# Side-chain replacements in a nanobody against an HK97 gp10 family phage protein

The target was an HK97 gp10 family phage protein from Gammaproteobacteria.

Target sequence: MMDIEGYIKALEKARNALDQAADKILDEATKLRSEYWSSATSEDEKARYSFNVVKQESTIRIRWARMTPFRKAGGDIYRVVPKYLTINKGETYPVSKFKDAGPRELSLIVMYEAQLTTLRAELKKNRSIRQLISRRITENKKLL

Starting nanobody, numbered sequentially: EVQLVESGGGLVQAGGSLRLSCVASGISLKSSIMAWYRQPPGNERDWVATIMRKKTQYADSVKGRFTVSRDNAKNTLYLQMNSLEPEDTATYYCWDYKKDIWGQGTLVTVSS

Predicted complex (target, then binder):
């Protein structure tokens, strides 16, 4: 008779390893965000768009936003509020979502978005494997 | 002096192909981000394609039909346009990120 508790623990270990792998993708996306912003704001350029990397539970999302500055009395910027762009199909933001980007910013957006598309695809694959493992854990727990 | 000069435009029937060239002088294309834009008659300039080193990105309307490439030895950027449609009619411009300069454009007319 198979050791059901040992099997469950092995599956939980595999699931934790997938979460660690997803965190590596999170780290890469975070690094890309810093690189993008540094490039987009170089030479006194005012960047209008950035992407944010958000982790909620086991889900990591990489989303583009138009960055809206809020000013206090006296004209100083006190905060920048993201207005997130919507994506209705696929894993890639179309260029049409970046209406106000000049040629320099748009060049960076399209080149970074290509890399982010790859990361979103890997996150989707990671999530799918994680769901299968979680299902196996749940089913095997019923045998205890 | 830095210059970009486009060529290869002309009249072509729908379904046809054209290859545009953009020759750079005074600047090396090897390490620069370069792009193709187009301006249809009476409309704003629209992004077509971007190349950085070996990586390329395309507007959805041209993806699969257009290919951007670069010949570093000739300091030339190319746009291969296949399966042309009347909606592709425009003046085509190349653009350089480093100097933020445009060529003078080459007219492409696609007839039905």
């Amino acid at each position: 008779m198979m050791d059901i508790e040992g099997y469950i623990k092995a599956l939980e270990k595999a699931r934790n390893a997938l979460d660690q792998a997803a965190d590596k993708i999170l780290d890469e996306a975070t690094k890309l965000r810093s690189e993008y912003w540094s490039s987009a704001t170089s030479e006194d350029e005012k960047a209008r768009y950035s992407f944010n990397v958000v982790k909620q539970e086991s889900t990591i999302r990489i989303r583009w936003a138009r960055m809206t500055p809020f000013r206090k009395a006296g004209g100083d910027i006190y905060r920048v509020v993201p207005k997130y762009l919507t994506i209705n199909k696929g894993e890639t933001y179309p260029v049409s979502k970046f209406k106000d980007a000049g040629p320099r910013e748009l060049s960076l957006i399209v080149m970074y978005e290509a890399q982010l598309t790859t990361l979103r695809a890997e996150l989707k694959k990671n999530r799918s494997i994680r769901q299968l493992i979680s299902r196996r854990i749940t089913e095997n727990k019923k045998l205890l | 002096e830095v210059q970009l000069v486009e060529s290869g435009g002309g009249l072509v029937q729908a379904g046809g192909s054209l290859r545009l060239s953009c020759v750079a002088s005074g600047i090396s294309l090897k390490s620069s981000i370069m792009a193709w834009y187009r301006q249809p008659p009476g409309n704003e300039r629209d992004w077509v394609a971007t190349i950085m080193r070996k990586k390329t990105q395309y507007a959805d309307s041209v993806k699969g039909r257009f290919t951007v490439s670069r010949d570093n030895a000739k300091n030339t950027l190319y746009l291969q346009m296949n399966s042309l449609e009347p909606e592709d009619t425009a003046t085509y411009y190349c653009w350089d990120y480093k100097k933020d300069i445009w060529g003078q454009g080459t007219l492409v007319t696609v007839s039905s």

All structures and binding outcomes were computed from models of the complex, not measured.

## Candidate 1

The replacements were I to N at position 33 (CDR1) and K to R at position 55 (CDR2). Binder I33 had grazed target S107 and L108, and binder K55 target M111 and Q115. In our computational screen, the pair was predicted to weaken binding. No reliable pose emerged to explain why.

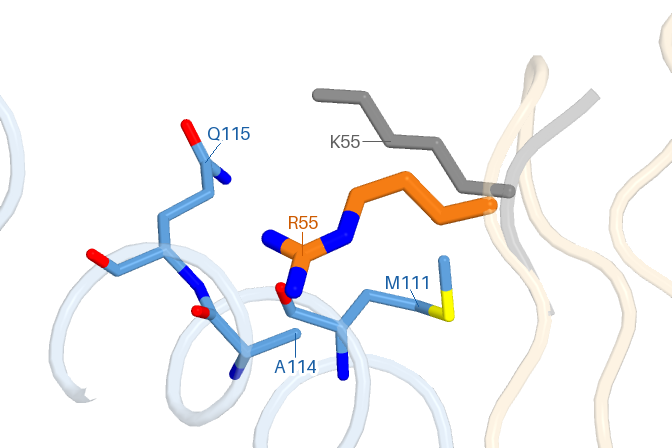
K (gray) to R (orange) at position 55, overlaid on the earlier pose, with target M111, A114 and Q115 in blue. In every panel, a dashed line is a polar contact in that particular model; the text counts only contacts that most of the models share.

## Candidate 2

M to N at position 52 altered a CDR2 residue that lay against target M111. The mutant looked like a step backward in the predictions. Its placement was uncertain, but the starting design may have depended on methionine's nonpolar contact.

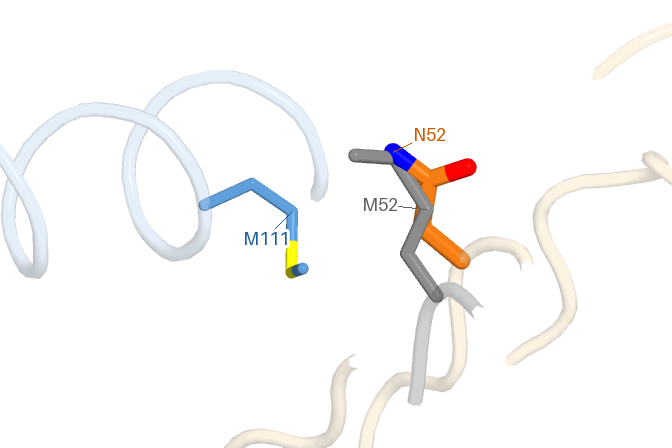
M to N at position 52, with target M111.

## Candidate 3

T to V at position 50 accompanied M to Y at position 52. Both original CDR2 residues contacted target M111, and the threonine also met target V110. Assessed against the target, the variant showed a predicted loss in affinity. Without a dependable pose, neither replacement could be singled out.

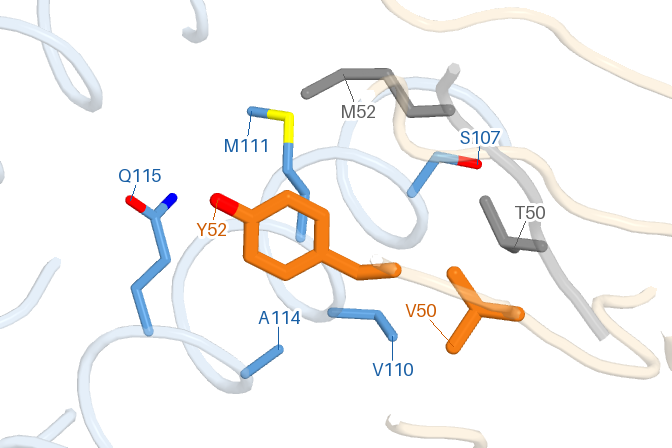
T to V at position 50 and M to Y at position 52, with target V110 and M111.

## Candidate 4

Q to V at position 57 (CDR2) was paired with K to E at position 99 (CDR3). The glutamine had rested on target V110, M111 and A114, while the lysine brushed target R104. With both introduced, computed affinity fell. The new contacts were unresolved, leaving the cause open.

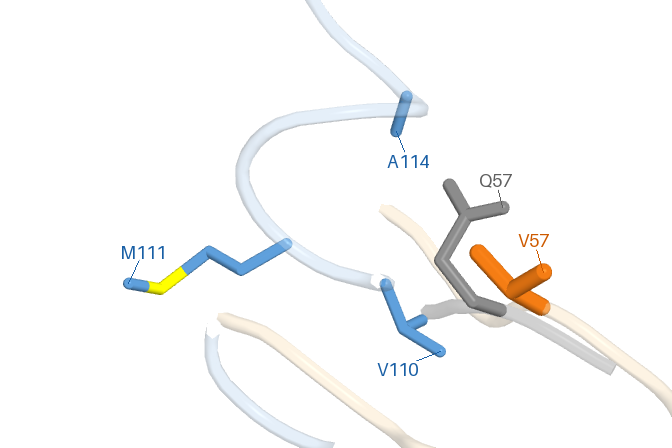
Q to V at position 57, with target V110, M111 and A114.

## Candidate 5

I to M at position 33 came with T to K at position 56 (CDR2). The isoleucine had lightly touched target S107 and L108, and the threonine target M111. This binder was predicted to grip the target worse. No clear pose showed whether the longer side chains fitted.

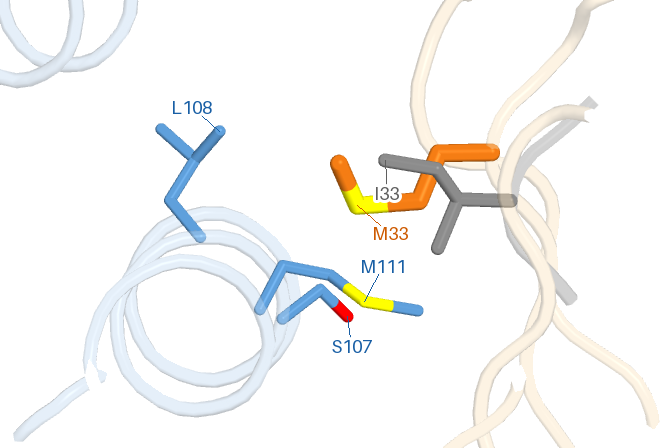
I to M at position 33, with target S107, L108 and M111.

## Candidate 6

CDR3 received Y to W at position 97 and D to N at position 100. The tyrosine had lain against target R104 and L108, its backbone hydrogen-bonded to that arginine, which the aspartate grazed. The screen predicted weaker binding. The pose was uncertain, though removing a negative charge near target R104 may have contributed.

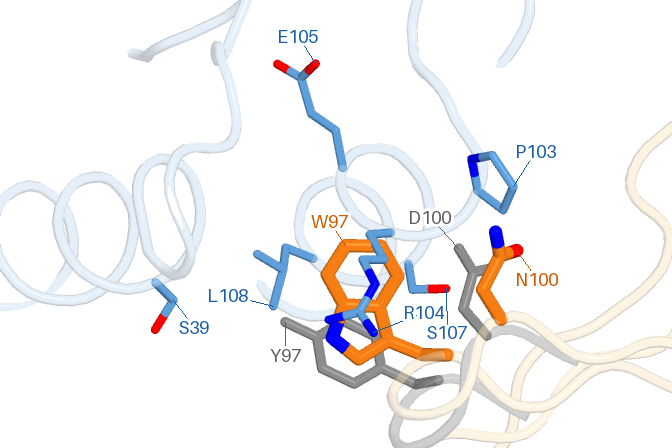
Y to W at position 97 and D to N at position 100, overlaid on the earlier pose, with target R104 and L108.

## Candidate 7

K to R at position 55 was combined with T to L at position 56. Both original residues skimmed target M111, and the lysine also target Q115. In the models, this mutant looked like a setback. No trustworthy contacts were available to explain it.

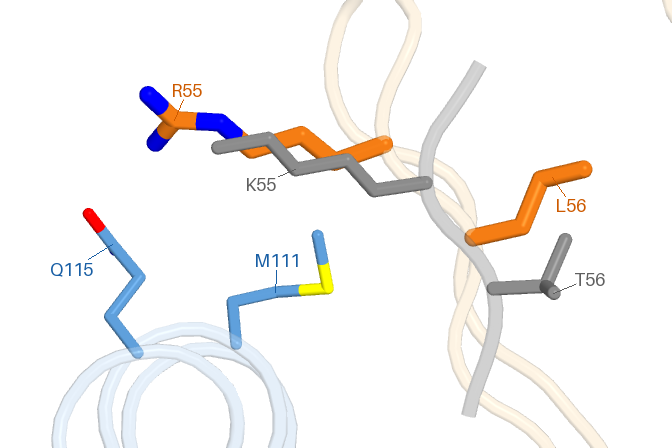
K to R at position 55 and T to L at position 56, with target M111 and Q115.

## Candidate 8

Y to R at position 97 exchanged the ring lying on target R104 and L108 for a flexible, positive side chain. The computed result was a loss in affinity. The variant could not be placed reliably; in this background, arginine may not have compensated for the ring's packing.

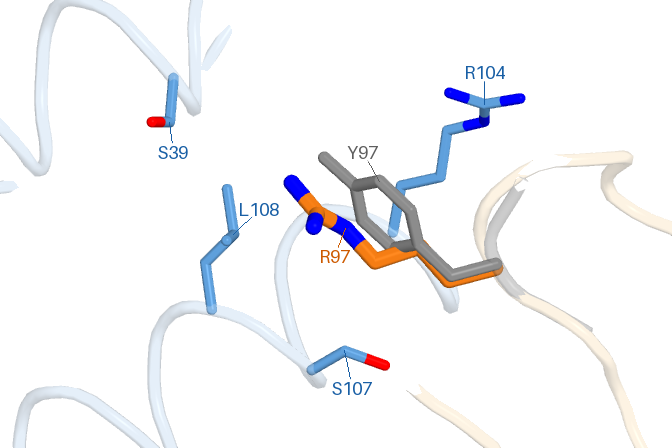
Y to R at position 97, overlaid on the earlier pose, with target R104, S107 and L108.

## Candidate 9

W to I at position 95 shrank a CDR3 residue that covered target P103, R104 and S107. With it introduced, predicted affinity fell, and the starting design remained the current lead. No pose was established, but isoleucine probably could not match tryptophan's broad, flat surface.

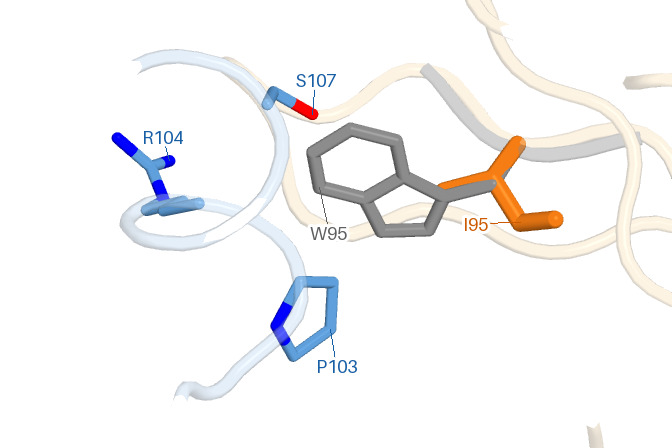
W to I at position 95, overlaid on the earlier pose, with target P103, R104 and S107.

## Candidate 10

K to Y at position 55 joined Y to R at position 97. The lysine had grazed target M111 and Q115, and the tyrosine had rested on target R104 and L108. This binder was predicted to grip better and became the current lead.

Binder R97 formed a salt bridge with target E43, hydrogen-bonded to target S107 and the R104 backbone, and lay against target L108. Its own backbone bond to target R104 persisted, and binder D100 now packed against that residue. These contacts plausibly outweighed repulsion between the two arginines. Because R97 alone had fared worse, binder Y55 apparently mattered, although it made no steady contact that explained how.

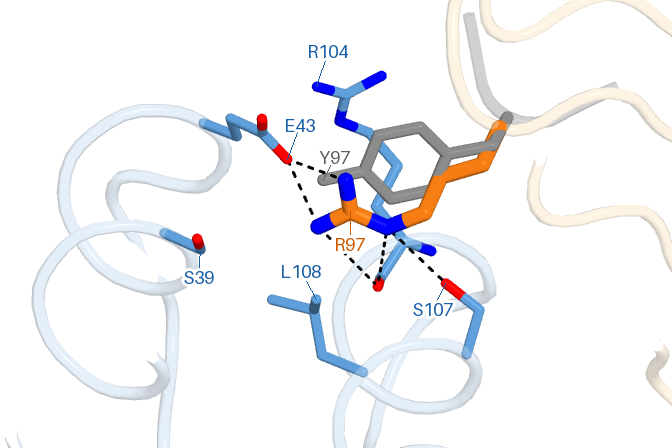
Y to R at position 97, with target E43, R104, S107 and L108.

## Candidate 11

W to E at position 95 was paired with R to H at position 97. The tryptophan had covered target P103, R104 and S107, while the arginine engaged target E43, R104, S107 and L108. The screen predicted far weaker binding. No reliable pose emerged; losing both aromatic packing and arginine's reach was a likely cause.

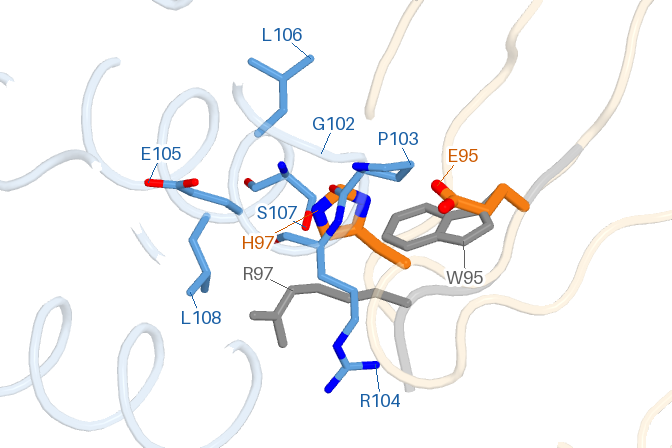
W to E at position 95 and R to H at position 97, overlaid on the earlier pose, with target P103, R104 and S107.

## Candidate 12

T to A at position 56 accompanied Q to V at position 57. The threonine had no stable contact, and the glutamine lay on target V110 and A114. The mutant looked like an improvement in the predictions and became the current lead.

Binder A56 also lacked steady contact, whereas binder V57 settled against target M111. That nonpolar pairing may have helped, but valine was never tested alone and had also appeared in the weaker-ranked candidate 4.

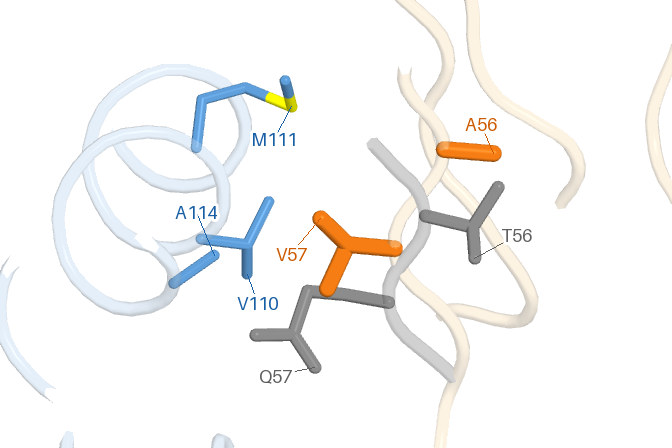
T to A at position 56 and Q to V at position 57, with target V110, M111 and A114.

## Candidate 13

W to F at position 95 came with R to T at position 97. In the current lead, the tryptophan covered target P103, R104 and S107, and the arginine contacted target R104, S107 and L108. Against the target, the variant showed a large predicted loss in affinity.

Binder F95 no longer reached target S107. Binder T97 kept the arginine's partners but lost the hydrogen bond to the target R104 backbone, while binder Y37 gained contact with target P103. The smaller pair perhaps filled this site less well.

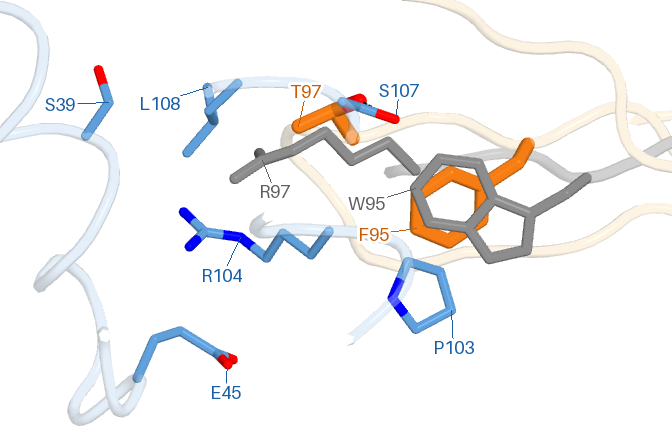
W to F at position 95 and R to T at position 97, with target P103, R104, S107 and L108.

## Candidate 14

I to A at position 33 was combined with R to I at position 97. Binder I33 had brushed target S107 and L108, and binder R97 hydrogen-bonded to target R104 and S107. With both introduced, computed affinity fell sharply. The pose was unresolved, but isoleucine's inability to form side-chain hydrogen bonds may have contributed.

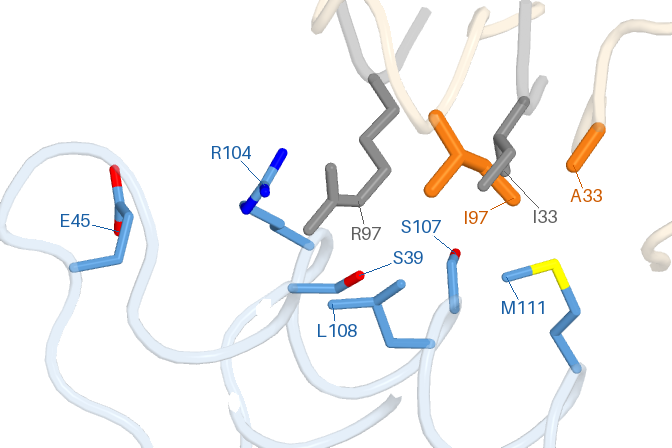
I to A at position 33 and R to I at position 97, with target R104, S107 and L108.

## Candidate 15

M to N at position 52 was now made in the current lead, where the methionine still touched target M111. This binder was predicted to grip better and was carried forward.

Binder N52 retained that contact, and binder Y55 gained hydrogen bonds to target Q115 and the M111 backbone. The shorter residue may have let the tyrosine settle, which would explain the contrast with candidate 2, where position 55 was lysine.

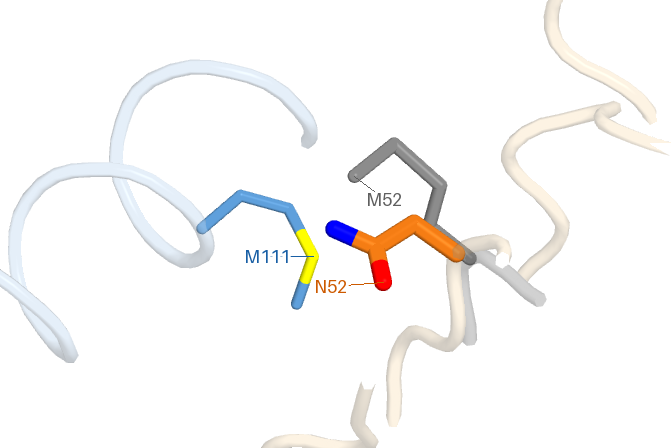
M to N at position 52, with target M111.

## Candidate 16

Y to M at position 55 accompanied D to R at position 100. The tyrosine had packed and hydrogen-bonded with target M111 and Q115, and the aspartate lay against target R104. The screen predicted far weaker binding.

Binder M55 kept only the packing against target M111. Binder R100 formed a salt bridge with target D44 but brought positive charge near target R104, to which binder R97 lost its backbone hydrogen bond. Lost bonds and repulsion probably outweighed the new bridge.

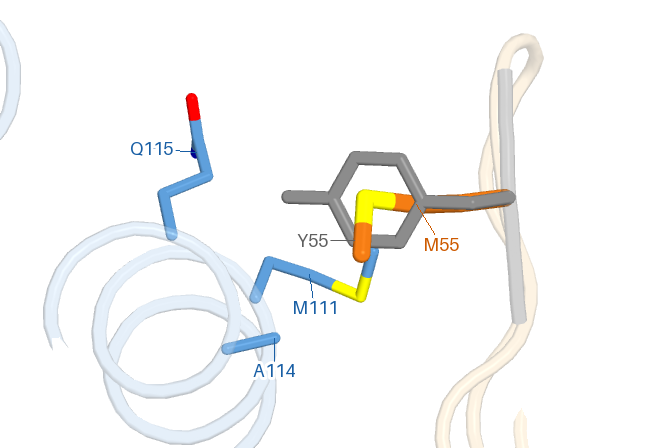
Y to M at position 55, with target M111, A114 and Q115.

## Final design and target preferences

Candidate 15 was the best overall, carrying N52, Y55, A56, V57 and R97. Its predicted binding was far better than that of the starting design, with moderate confidence in the modelled interface.

Final sequence: EVQLVESGGGLVQAGGSLRLSCVASGISLKSSIMAWYRQPPGNERDWVATINRKYAVYADSVKGRFTVSRDNAKNTLYLQMNSLEPEDTATYYCWDRKKDIWGQGTLVTVSS

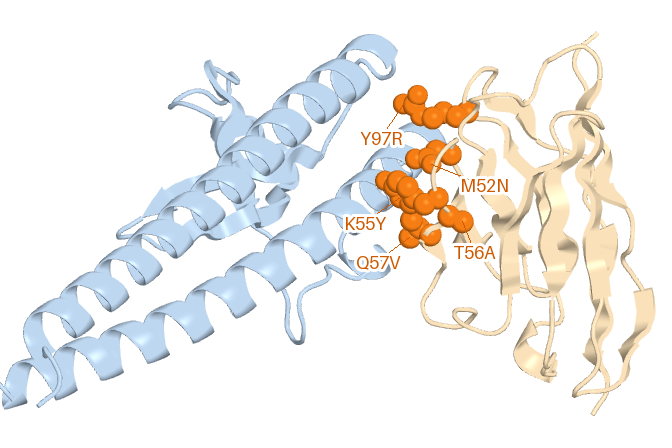
The final complex, with the target pale blue, the binder pale orange and side chains differing from the start as orange spheres.

The predictions favored a binder covering two neighboring helical patches. Around target P103 to L108, they favored a broad tryptophan at binder position 95 and, alongside binder Y55, an arginine at 97 able to reach target E43 and S107. Binder D100 and framework W102 added packing.

Around target V110 to Q115, they favored a hydrogen-bonding tyrosine at binder position 55, supported by a compact asparagine at 52, with small nonpolar residues at 56 and 57. Binder T50 contacted target S107, V110 and M111, and framework W47 covered target V95, L106 and V110.

The models disfavored smaller residues at binder position 95 and, in paired replacements, losing Y55 or R97 or adding positive charge at 100. Context mattered: binder N52 and R97 each lowered predicted affinity alone, yet both belonged to the best design.